# Side-chain replacements in a minibinder against a Helcococcus kunzii thioesterase domain-containing protein

The target was a thioesterase domain-containing protein from Helcococcus kunzii.

Target sequence: MENKNLKLLTVFDNYEIIKLEKDTAIVKTIVEKSNLNLYENAHGGYLFALCDSVSGYVFIGNGTDVVTLSSSINYIKGAKLGDELTITAKILHNGRNTKVVDTQITNQDDRLIVKSTFTMYPIKK

Starting minibinder: SDAEIQARLKKKYESLQIIRNFQARVREELEENPNDPEMRKPLEKMLSQLLRLEAKTQAEIAELLQ

Modelled complex:
């Protein structure tokens, strides 16, 4: 079985990993033209993919592969071409079978773009 | 203070181990996909990012040990 969390890295390729700690992952990226919707804001699906990917990253260094079971996402503010997005995932709950991650996106001015919660389920390699 | 420095060092060493565990997982995936450039390219980029982060963390540890 392929590791679906690692395959999500192909959704975007212009990123920098800023921090990996026991309960936190931080990644930065820059909004590109291909990431925009018709209104020249970052597409909601692109922002979701960023949150989903980084929510999985926080578990890989702890020896656990995960898949997303469910999520809740709120789009607070639009992001524009060239914005520097910081995606911060923090573990809220790390149970044996149910893992919950709080993941947010902020821009270069520290404004909240996205607030989300992901429920992750561990898988065997 | 010494206590604060030791707490920071412990956190950095923990992070370093997490980074290295992540590297090992990426290398494992690369070994399982030796002839798939579509899969390998993003994995190689991820490994490059993790190596950079490891080097940065090592430098921070060295600074705290001065």
């Amino acid at each position: 079985m392929e590791n679906k969390n690692l395959k999500l890295l192909t959704v975007f390729d212009n990123y920098e990993i800023i921090k990996l700690e026991k309960d936190t992952a931080i990644v930065k990226t820059i909004v590109e033209k291909s990431n925009l919707n018709l209104y020249e804001n970052a597409h909601g699906g692109y922002l979701f993919a960023l949150c989903d990917s980084v929510s999985g990253y926080v578990f890989i260094g702890n020896g656990t592969d995960v898949v997303t079971l469910s999520s809740s996402i709120n789009y607070i503010k639009g992001a524009k071409l060239g914005d520097e997005l910081t995606i911060t995932a923090k573990i809220l709950h790390n149970g044996r079978n149910t893992k919950v991650v709080d993941t947010q996106i902020t821009n270069q001015d520290d404004r909240l773009i996205v607030k989300s919660t992901f429920t992750m389920y561990p898988i065997k390699k | 203070s010494d206590a604060e420095i030791q707490a920071r060092l412990k956190k950095k060493y923990e992070s370093l181990q997490i980074i290295r565990n992540f590297q090992a997982r990426v290398r494992e995936e690369l070994e399982e996909n030796p002839n798939d450039p579509e899969m390998r390219k993003p994995l190689e980029k991820m490994l490059s990012q993790l190596l950079r982060l490891e080097a940065k963390t090592q430098a921070e540890i060295a600074e705290l040990l001065q």

All structures and outcomes here were computed, and none was measured in an assay.

## E38R, M39K and M46L

In the binder's second helix, E38 had no stable partner, M39 lay against target K7, and M46 sat among target L9, Y15, I17 and Y57. Replacing all three left predicted affinity essentially unchanged, so the starting sequence remained the working design. R38 and K39 only grazed the target's N-terminus, and L46 kept just Y57. A new contact between binder I18 and target N62 may have offset the losses.

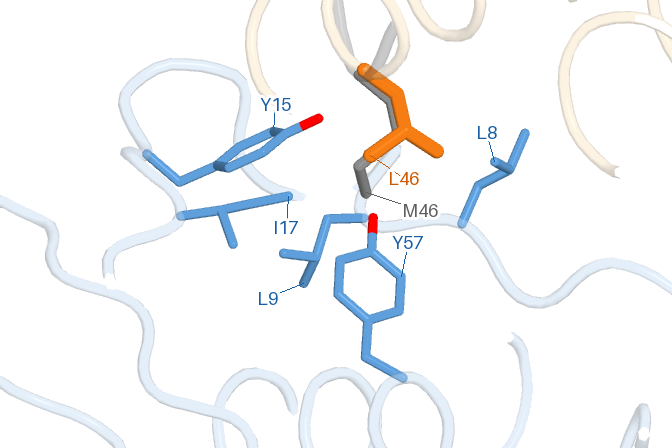
M46L beside target L9, Y15, I17 and Y57, with the old side chain in gray, the new one in orange and target residues in blue. The close-ups each come from a single predicted structure, whose polar contacts are dashed; some don't hold up in repeat predictions, and the text doesn't count them.

## E38L and P42S

Binder P42 rested on target T10, a helical turn from the unengaged E38. This variant was a better predicted binder and became the working design. L38 found no partner and S42 only brushed target T10 and Y15, while binder E29 moved from target L6 to L8. Removing a proline may have let the helix settle more favorably, though neither replacement was tested alone.

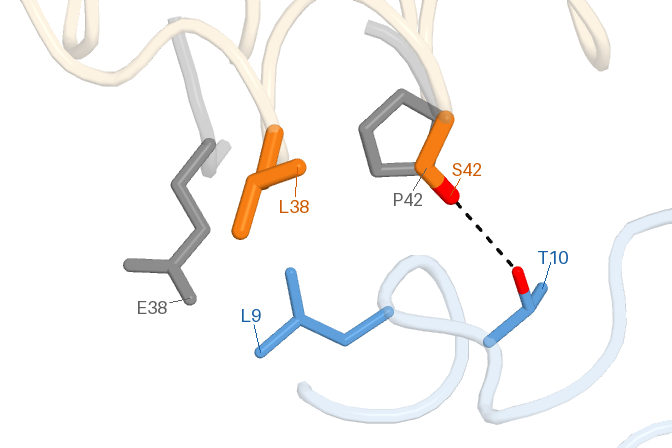
P42S and E38L with target L9 and T10.

## I19L, E29D and K45R

On the first helix, I19 touched target L20 and E29 touched target L8; on the second, K45 met target Y15 and hydrogen-bonded to the D13 backbone. Predicted affinity was much lower. L19 and R45 preserved those contacts, but the shorter D29 only skimmed target L6. Binder M46 also left target L8, and binder L53 left L20, suggesting poorer coverage of the hydrophobic surface.

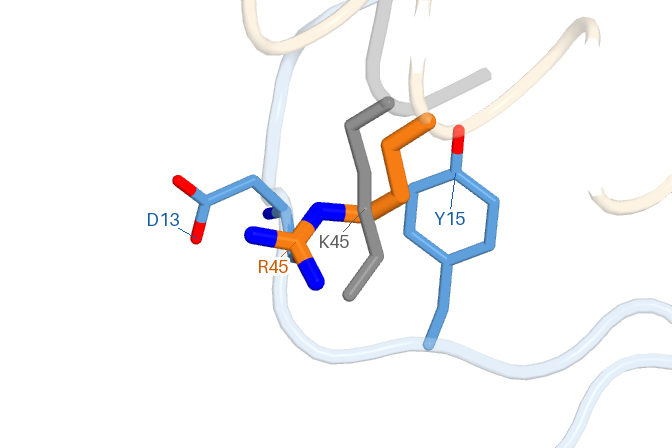
K45R with target D13 and Y15.

## E29P, K45G and L50V

Binder E29 lay on target L8, K45 engaged target D13 and Y15, and L50, on the second helix, covered target I17. The replacements were predicted to be deleterious. P29 made no lasting contact, and G45 and V50 hardly reached the target. Proline and glycine both tend to destabilize helices, which may have compounded the lost packing.

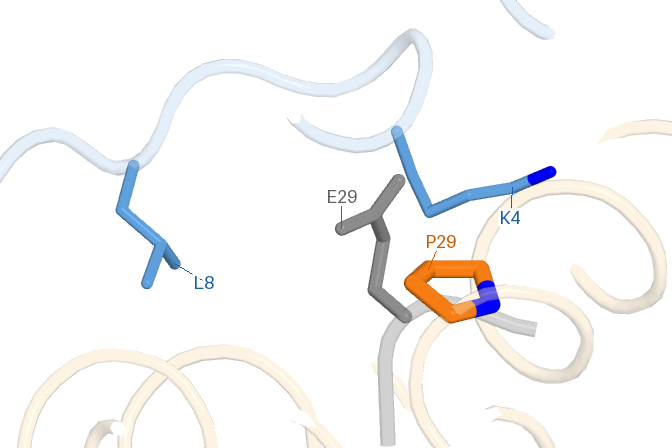
E29P with target K4 and L8.

## R25E, S42A and L53F

R25, on the first helix, touched target I60 and formed a salt bridge with D65. Binder S42 brushed target T10 and Y15, and binder L53 lay across K19 and L20. The variant was expected to be a far weaker binder. E25 paired with target K125 instead, A42 met T10, and F53 shifted toward I17 and I18. Losing the D65 bridge plausibly hurt, as did the withdrawal of binder F22, E29 and M46 from target L8.

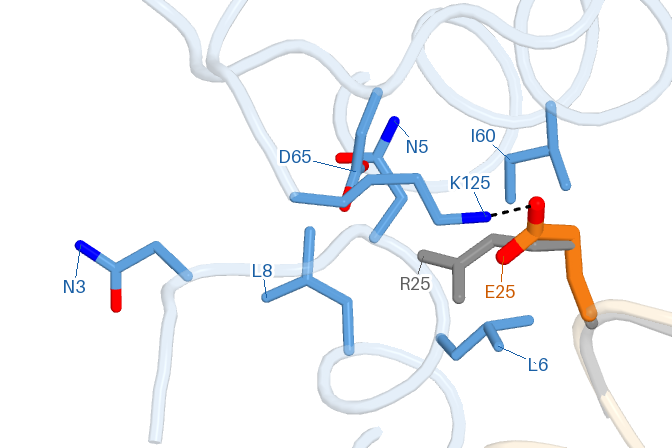
R25E with target residues including I60, D65 and K125.

## K11E, I18V and F22M

Along the first helix, K11 paired with target E21, I18 touched target E21, K22 and G61, and F22 nestled among target L8, L20, Y57 and I60. Predicted affinity fell sharply. The salt bridge vanished, V18 traded target K22 for L20, and M22 no longer reached L8. Reversing a complementary charge and removing an aromatic ring from a hydrophobic patch could both have contributed.

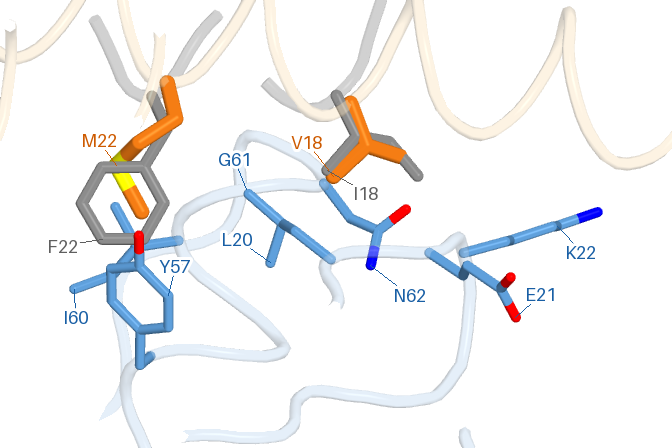
F22M and I18V with target L20, E21, K22, Y57, I60 and G61.

## N21Y, L50Y and L53F

Binder N21 hydrogen-bonded to the backbone of target G61, while L50 covered target I17 and L53 covered target K19 and L20. This combination was predicted to be highly damaging. Y21 and Y50 formed hydrogen bonds to target K125 and Y57, respectively, and F53 added I17, but the G61 bond was gone and the binder shifted. The three rings probably needed more room than the original fit allowed.

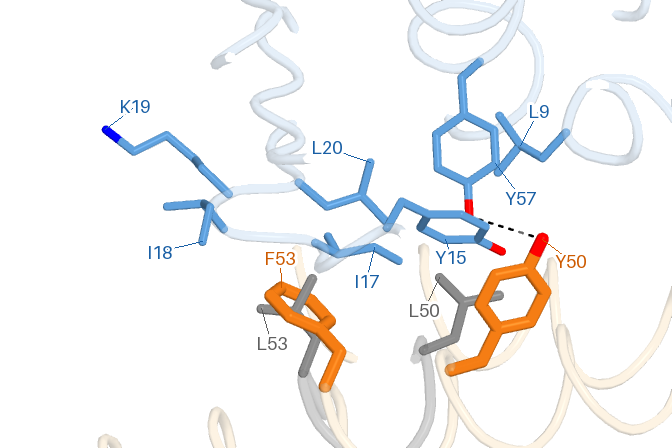
L53F and L50Y with target I17, K19, L20 and Y57.

## S15W, F22W and Q49I

Binder S15 hydrogen-bonded to the target backbone at L20, and binder Q49 did so at Y15 and I17. F22 occupied the patch around target Y57. The result was a much poorer predicted binder. It could not be placed reliably on the target, so its contacts are unknown, although crowding by two tryptophans is a reasonable guess.

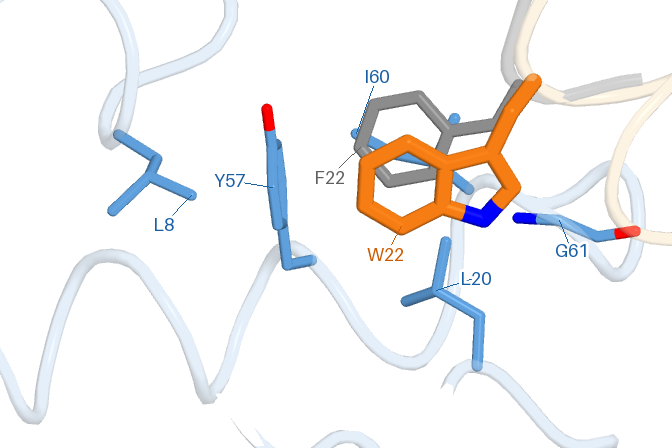
F22W with target L8, L20, Y57 and I60.

## V26T, K45R and M46Q

Binder V26 grazed target L8, K45 held the target's D13 backbone, and M46 lay against target L8 and Y57. Predicted affinity was far lower. R45 added a hydrogen bond to the target's Y15 backbone, but T26 disengaged and Q46 retained only its backbone bond to Y15. Polar side chains seemed ill suited to the greasy surface around L8, which binder F22 and E29 also left.

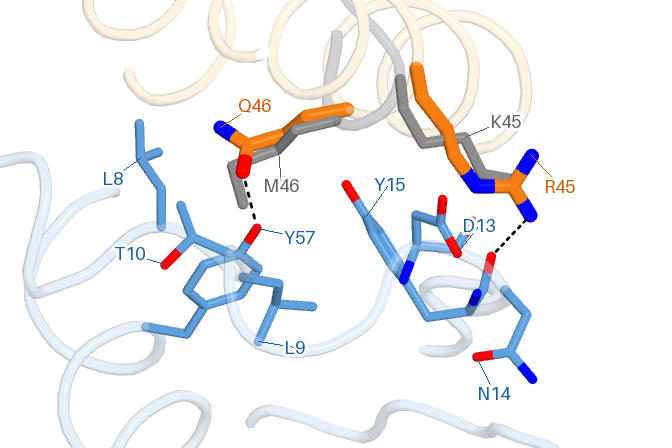
M46Q and K45R with target L8, D13, N14, Y15 and Y57.

## P37E and M46L

P37, early in the second helix, had no regular target contact, whereas M46 spanned target L8 and Y57. The pair was predicted to be deleterious. E37 stayed free, and L46 lost both packing contacts. Branched leucine may fit here less readily than flexible methionine, but it had been tolerated in the first variant, so any cost appeared to depend on its neighbors.

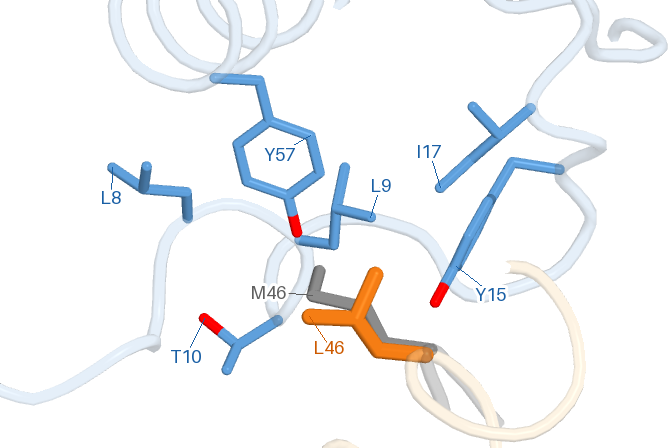
M46L with target L8, Y15 and Y57.

## K41R and R52K

Neither K41 nor R52, both on the second helix, engaged the target consistently. Swapping them was predicted to be neutral, and the working design was retained. R41 formed a salt bridge with target D13, and K52 with target E16. Such pairs may add little when water competes for the charges.

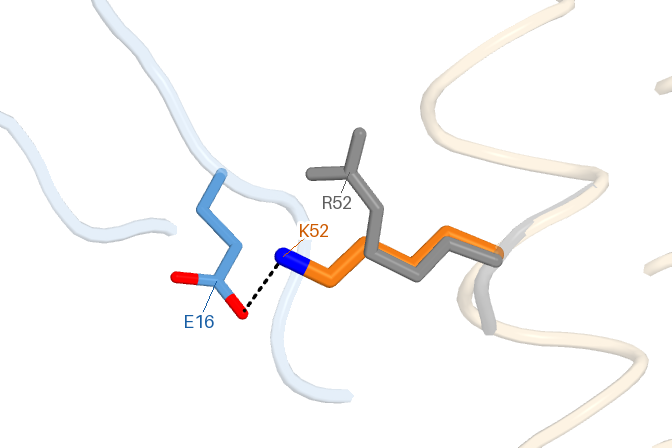
R52K with target E16.

## M46T and L50F

Binder M46 touched target L8 and Y57, and L50, one turn along, touched target I17. This variant was expected to be a much weaker binder. T46 offered only a hydrogen bond to target Y15, while F50 extended to L20 and Y57 and the binder changed position. The larger ring may have displaced the first helix, which lost packing against target I60 and G61.

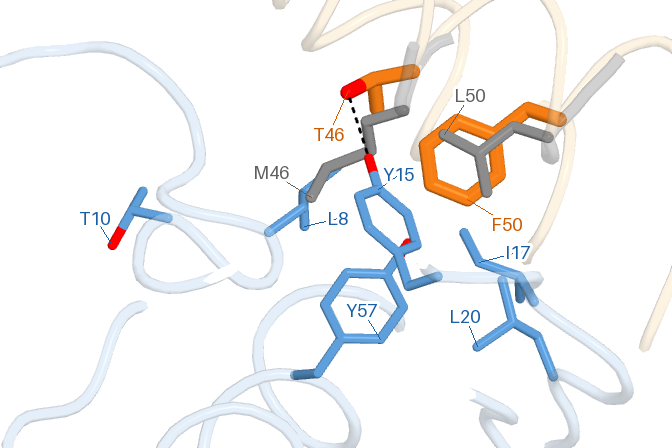
M46T and L50F with target L8, Y15, I17, L20 and Y57.

## I18L, K45Y and M46K

Binder I18 met target E21, K22 and G61; K45 met target D13 and Y15; and M46 met target L8 and Y57. Predicted affinity was lower. L18 exchanged target K22 for N62, Y45 lay on D13 and Y15, and K46 hydrogen-bonded to Y15 and Y57. Those bonds apparently did not repay the cost of putting a charge where methionine had packed.

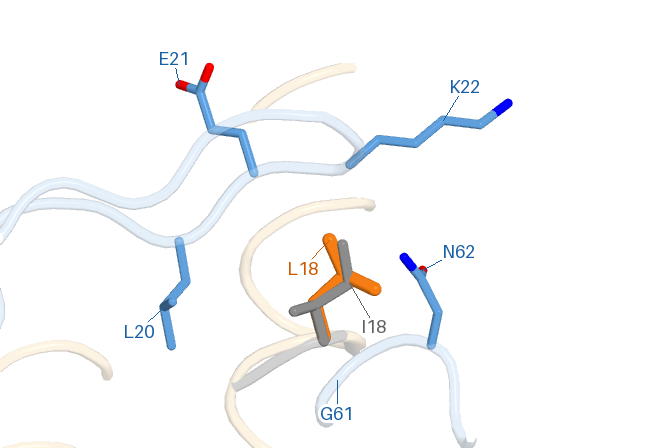
I18L with target E21, K22, G61 and N62.

## S42P and M46Q

Binder S42 lightly touched target T10 and Y15, a turn from where M46 covered target L8 and Y57. Restoring proline alongside a glutamine gave a poorer predicted binder. P42 rested on target L9, but Q46 made only glancing contacts. This fit a preference for methionine at 46, although the proline may have shared the blame.

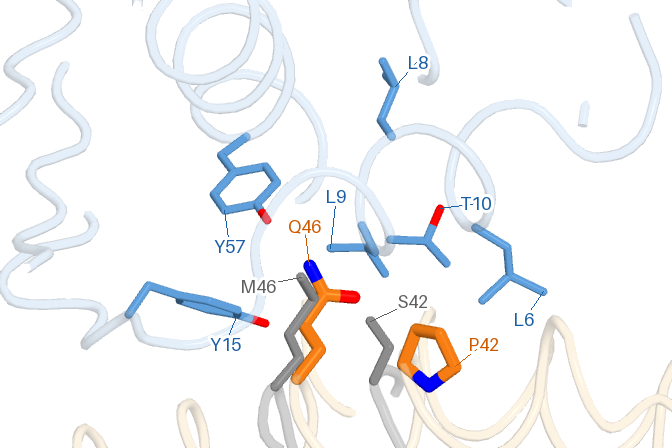
M46Q and S42P with target L8, L9, T10, Y15 and Y57.

## S15K, L43F and Q49Y

Binder S15 and Q49 hydrogen-bonded to the target backbone, at L20 and at Y15 and I17, while L43 leaned on target L8. Together the replacements were predicted to be severely damaging. No dependable arrangement of the complex emerged, leaving no contacts to interpret. All three side chains grew, so they may have obstructed a close approach.

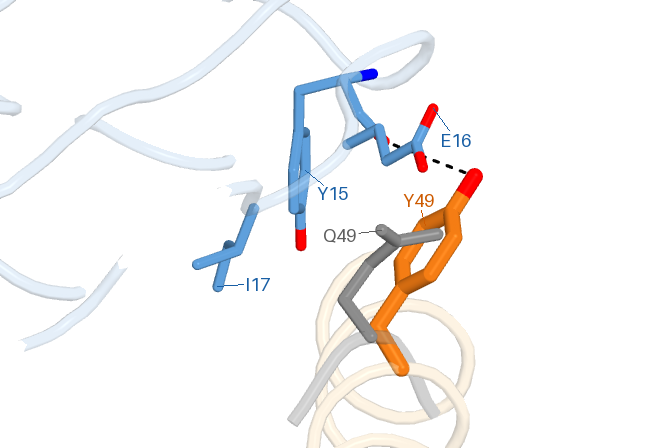
Q49Y with target Y15, E16 and I17.

## S15F and K45N

Both original residues bonded to the target backbone, S15 at L20 and K45 at D13. Predicted affinity dropped steeply. N45 kept its bond, whereas F15 lost serine's and lay against target E21, whose salt bridge with binder K11 disappeared. Binder I19 also left target L20. Like the tryptophan and lysine variants, this suggested that position 15 needs a small polar residue.

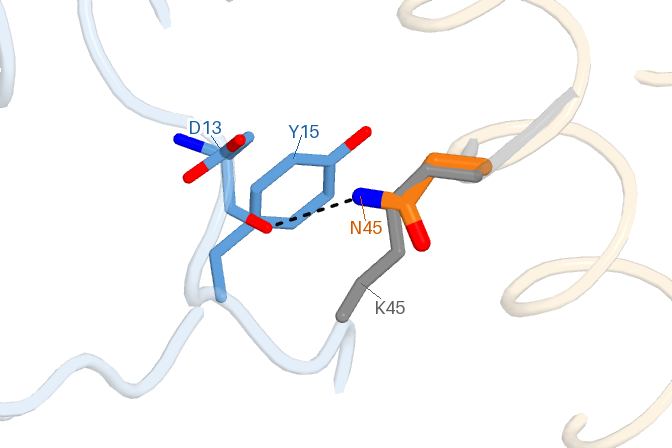
K45N with target D13 and Y15.

## I18V, E32R and L50K

Binder I18 touched target E21, K22 and G61, E32 had no persistent partner, and L50 covered target I17. The variant was a far poorer predicted binder, and its position on the target was uncertain. Placing lysine against hydrophobic I17 was a plausible cause, but there were no reliable contacts to confirm it.

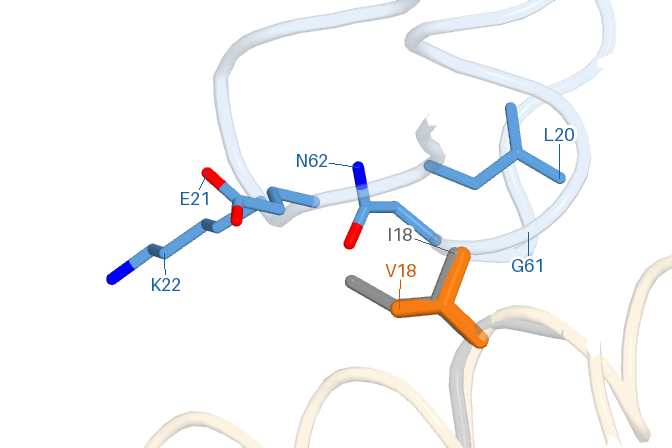
I18V, with the variant superimposed on the working design's pose, beside target E21, K22 and G61.

## P37E, K41R and Q49A

Binder P37 and K41 lacked stable partners, while Q49 lay along target Y15, E16 and I17 and hydrogen-bonded to their stretch of backbone. The replacements were predicted to be beneficial, and all three entered the working design. E37 and R41 stayed unengaged, and A49 touched target I17. Binder L53 gained target I17 and I18, and binder R52 paired with E16. Small, helix-favoring alanine may have let the helix sit closer to the target strand, though its effect was not isolated.

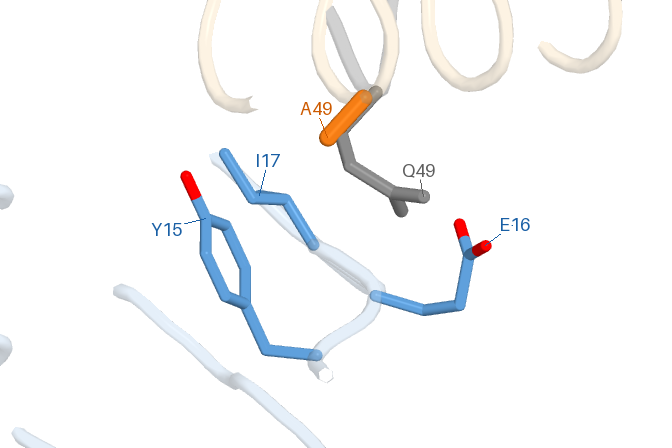
Q49A with target Y15, E16 and I17.

## The resulting design

The best design carried P37E, E38L, K41R, P42S and Q49A. It was a better predicted binder than the starting sequence, with a confidently modelled interface.

Final sequence: SDAEIQARLKKKYESLQIIRNFQARVREELEENPNDELMRRSLEKMLSALLRLEAKTQAEIAELLQ

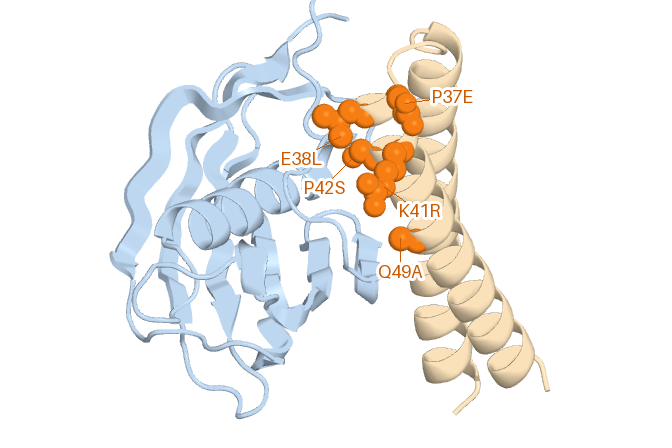
The whole final complex, with the target in pale blue, the binder in pale orange and side chains that differ from the start as orange spheres.

## What this target wants from a binder

The predictions favored a hydrophobic core covering target L8, I17, L20, Y57 and I60. The binder supplied an aromatic ring at F22, a flexible nonpolar chain at M46, and aliphatic side chains at I18, I19, V26, L43, L50 and L53. Around these, compact polar S15 and N21 bonded to the target backbone, while binder K11, R25, K45 and R52 paired with target E21, D65, D13 and E16, respectively.

Both gains in predicted affinity came from variants that removed a proline from the second helix and kept the core residues, leaving small side chains at 42 and 49. Because replacements always came in groups, the preferences of single positions remain inferences.

The predictions disfavored variants with bulky residues at binder position 15, polar or charged ones at 46, aromatic rings at 50 or 53, or reversed charges at 11 or 25. Extra hydrogen bonds and peripheral salt bridges did not make up for disturbed hydrophobic packing.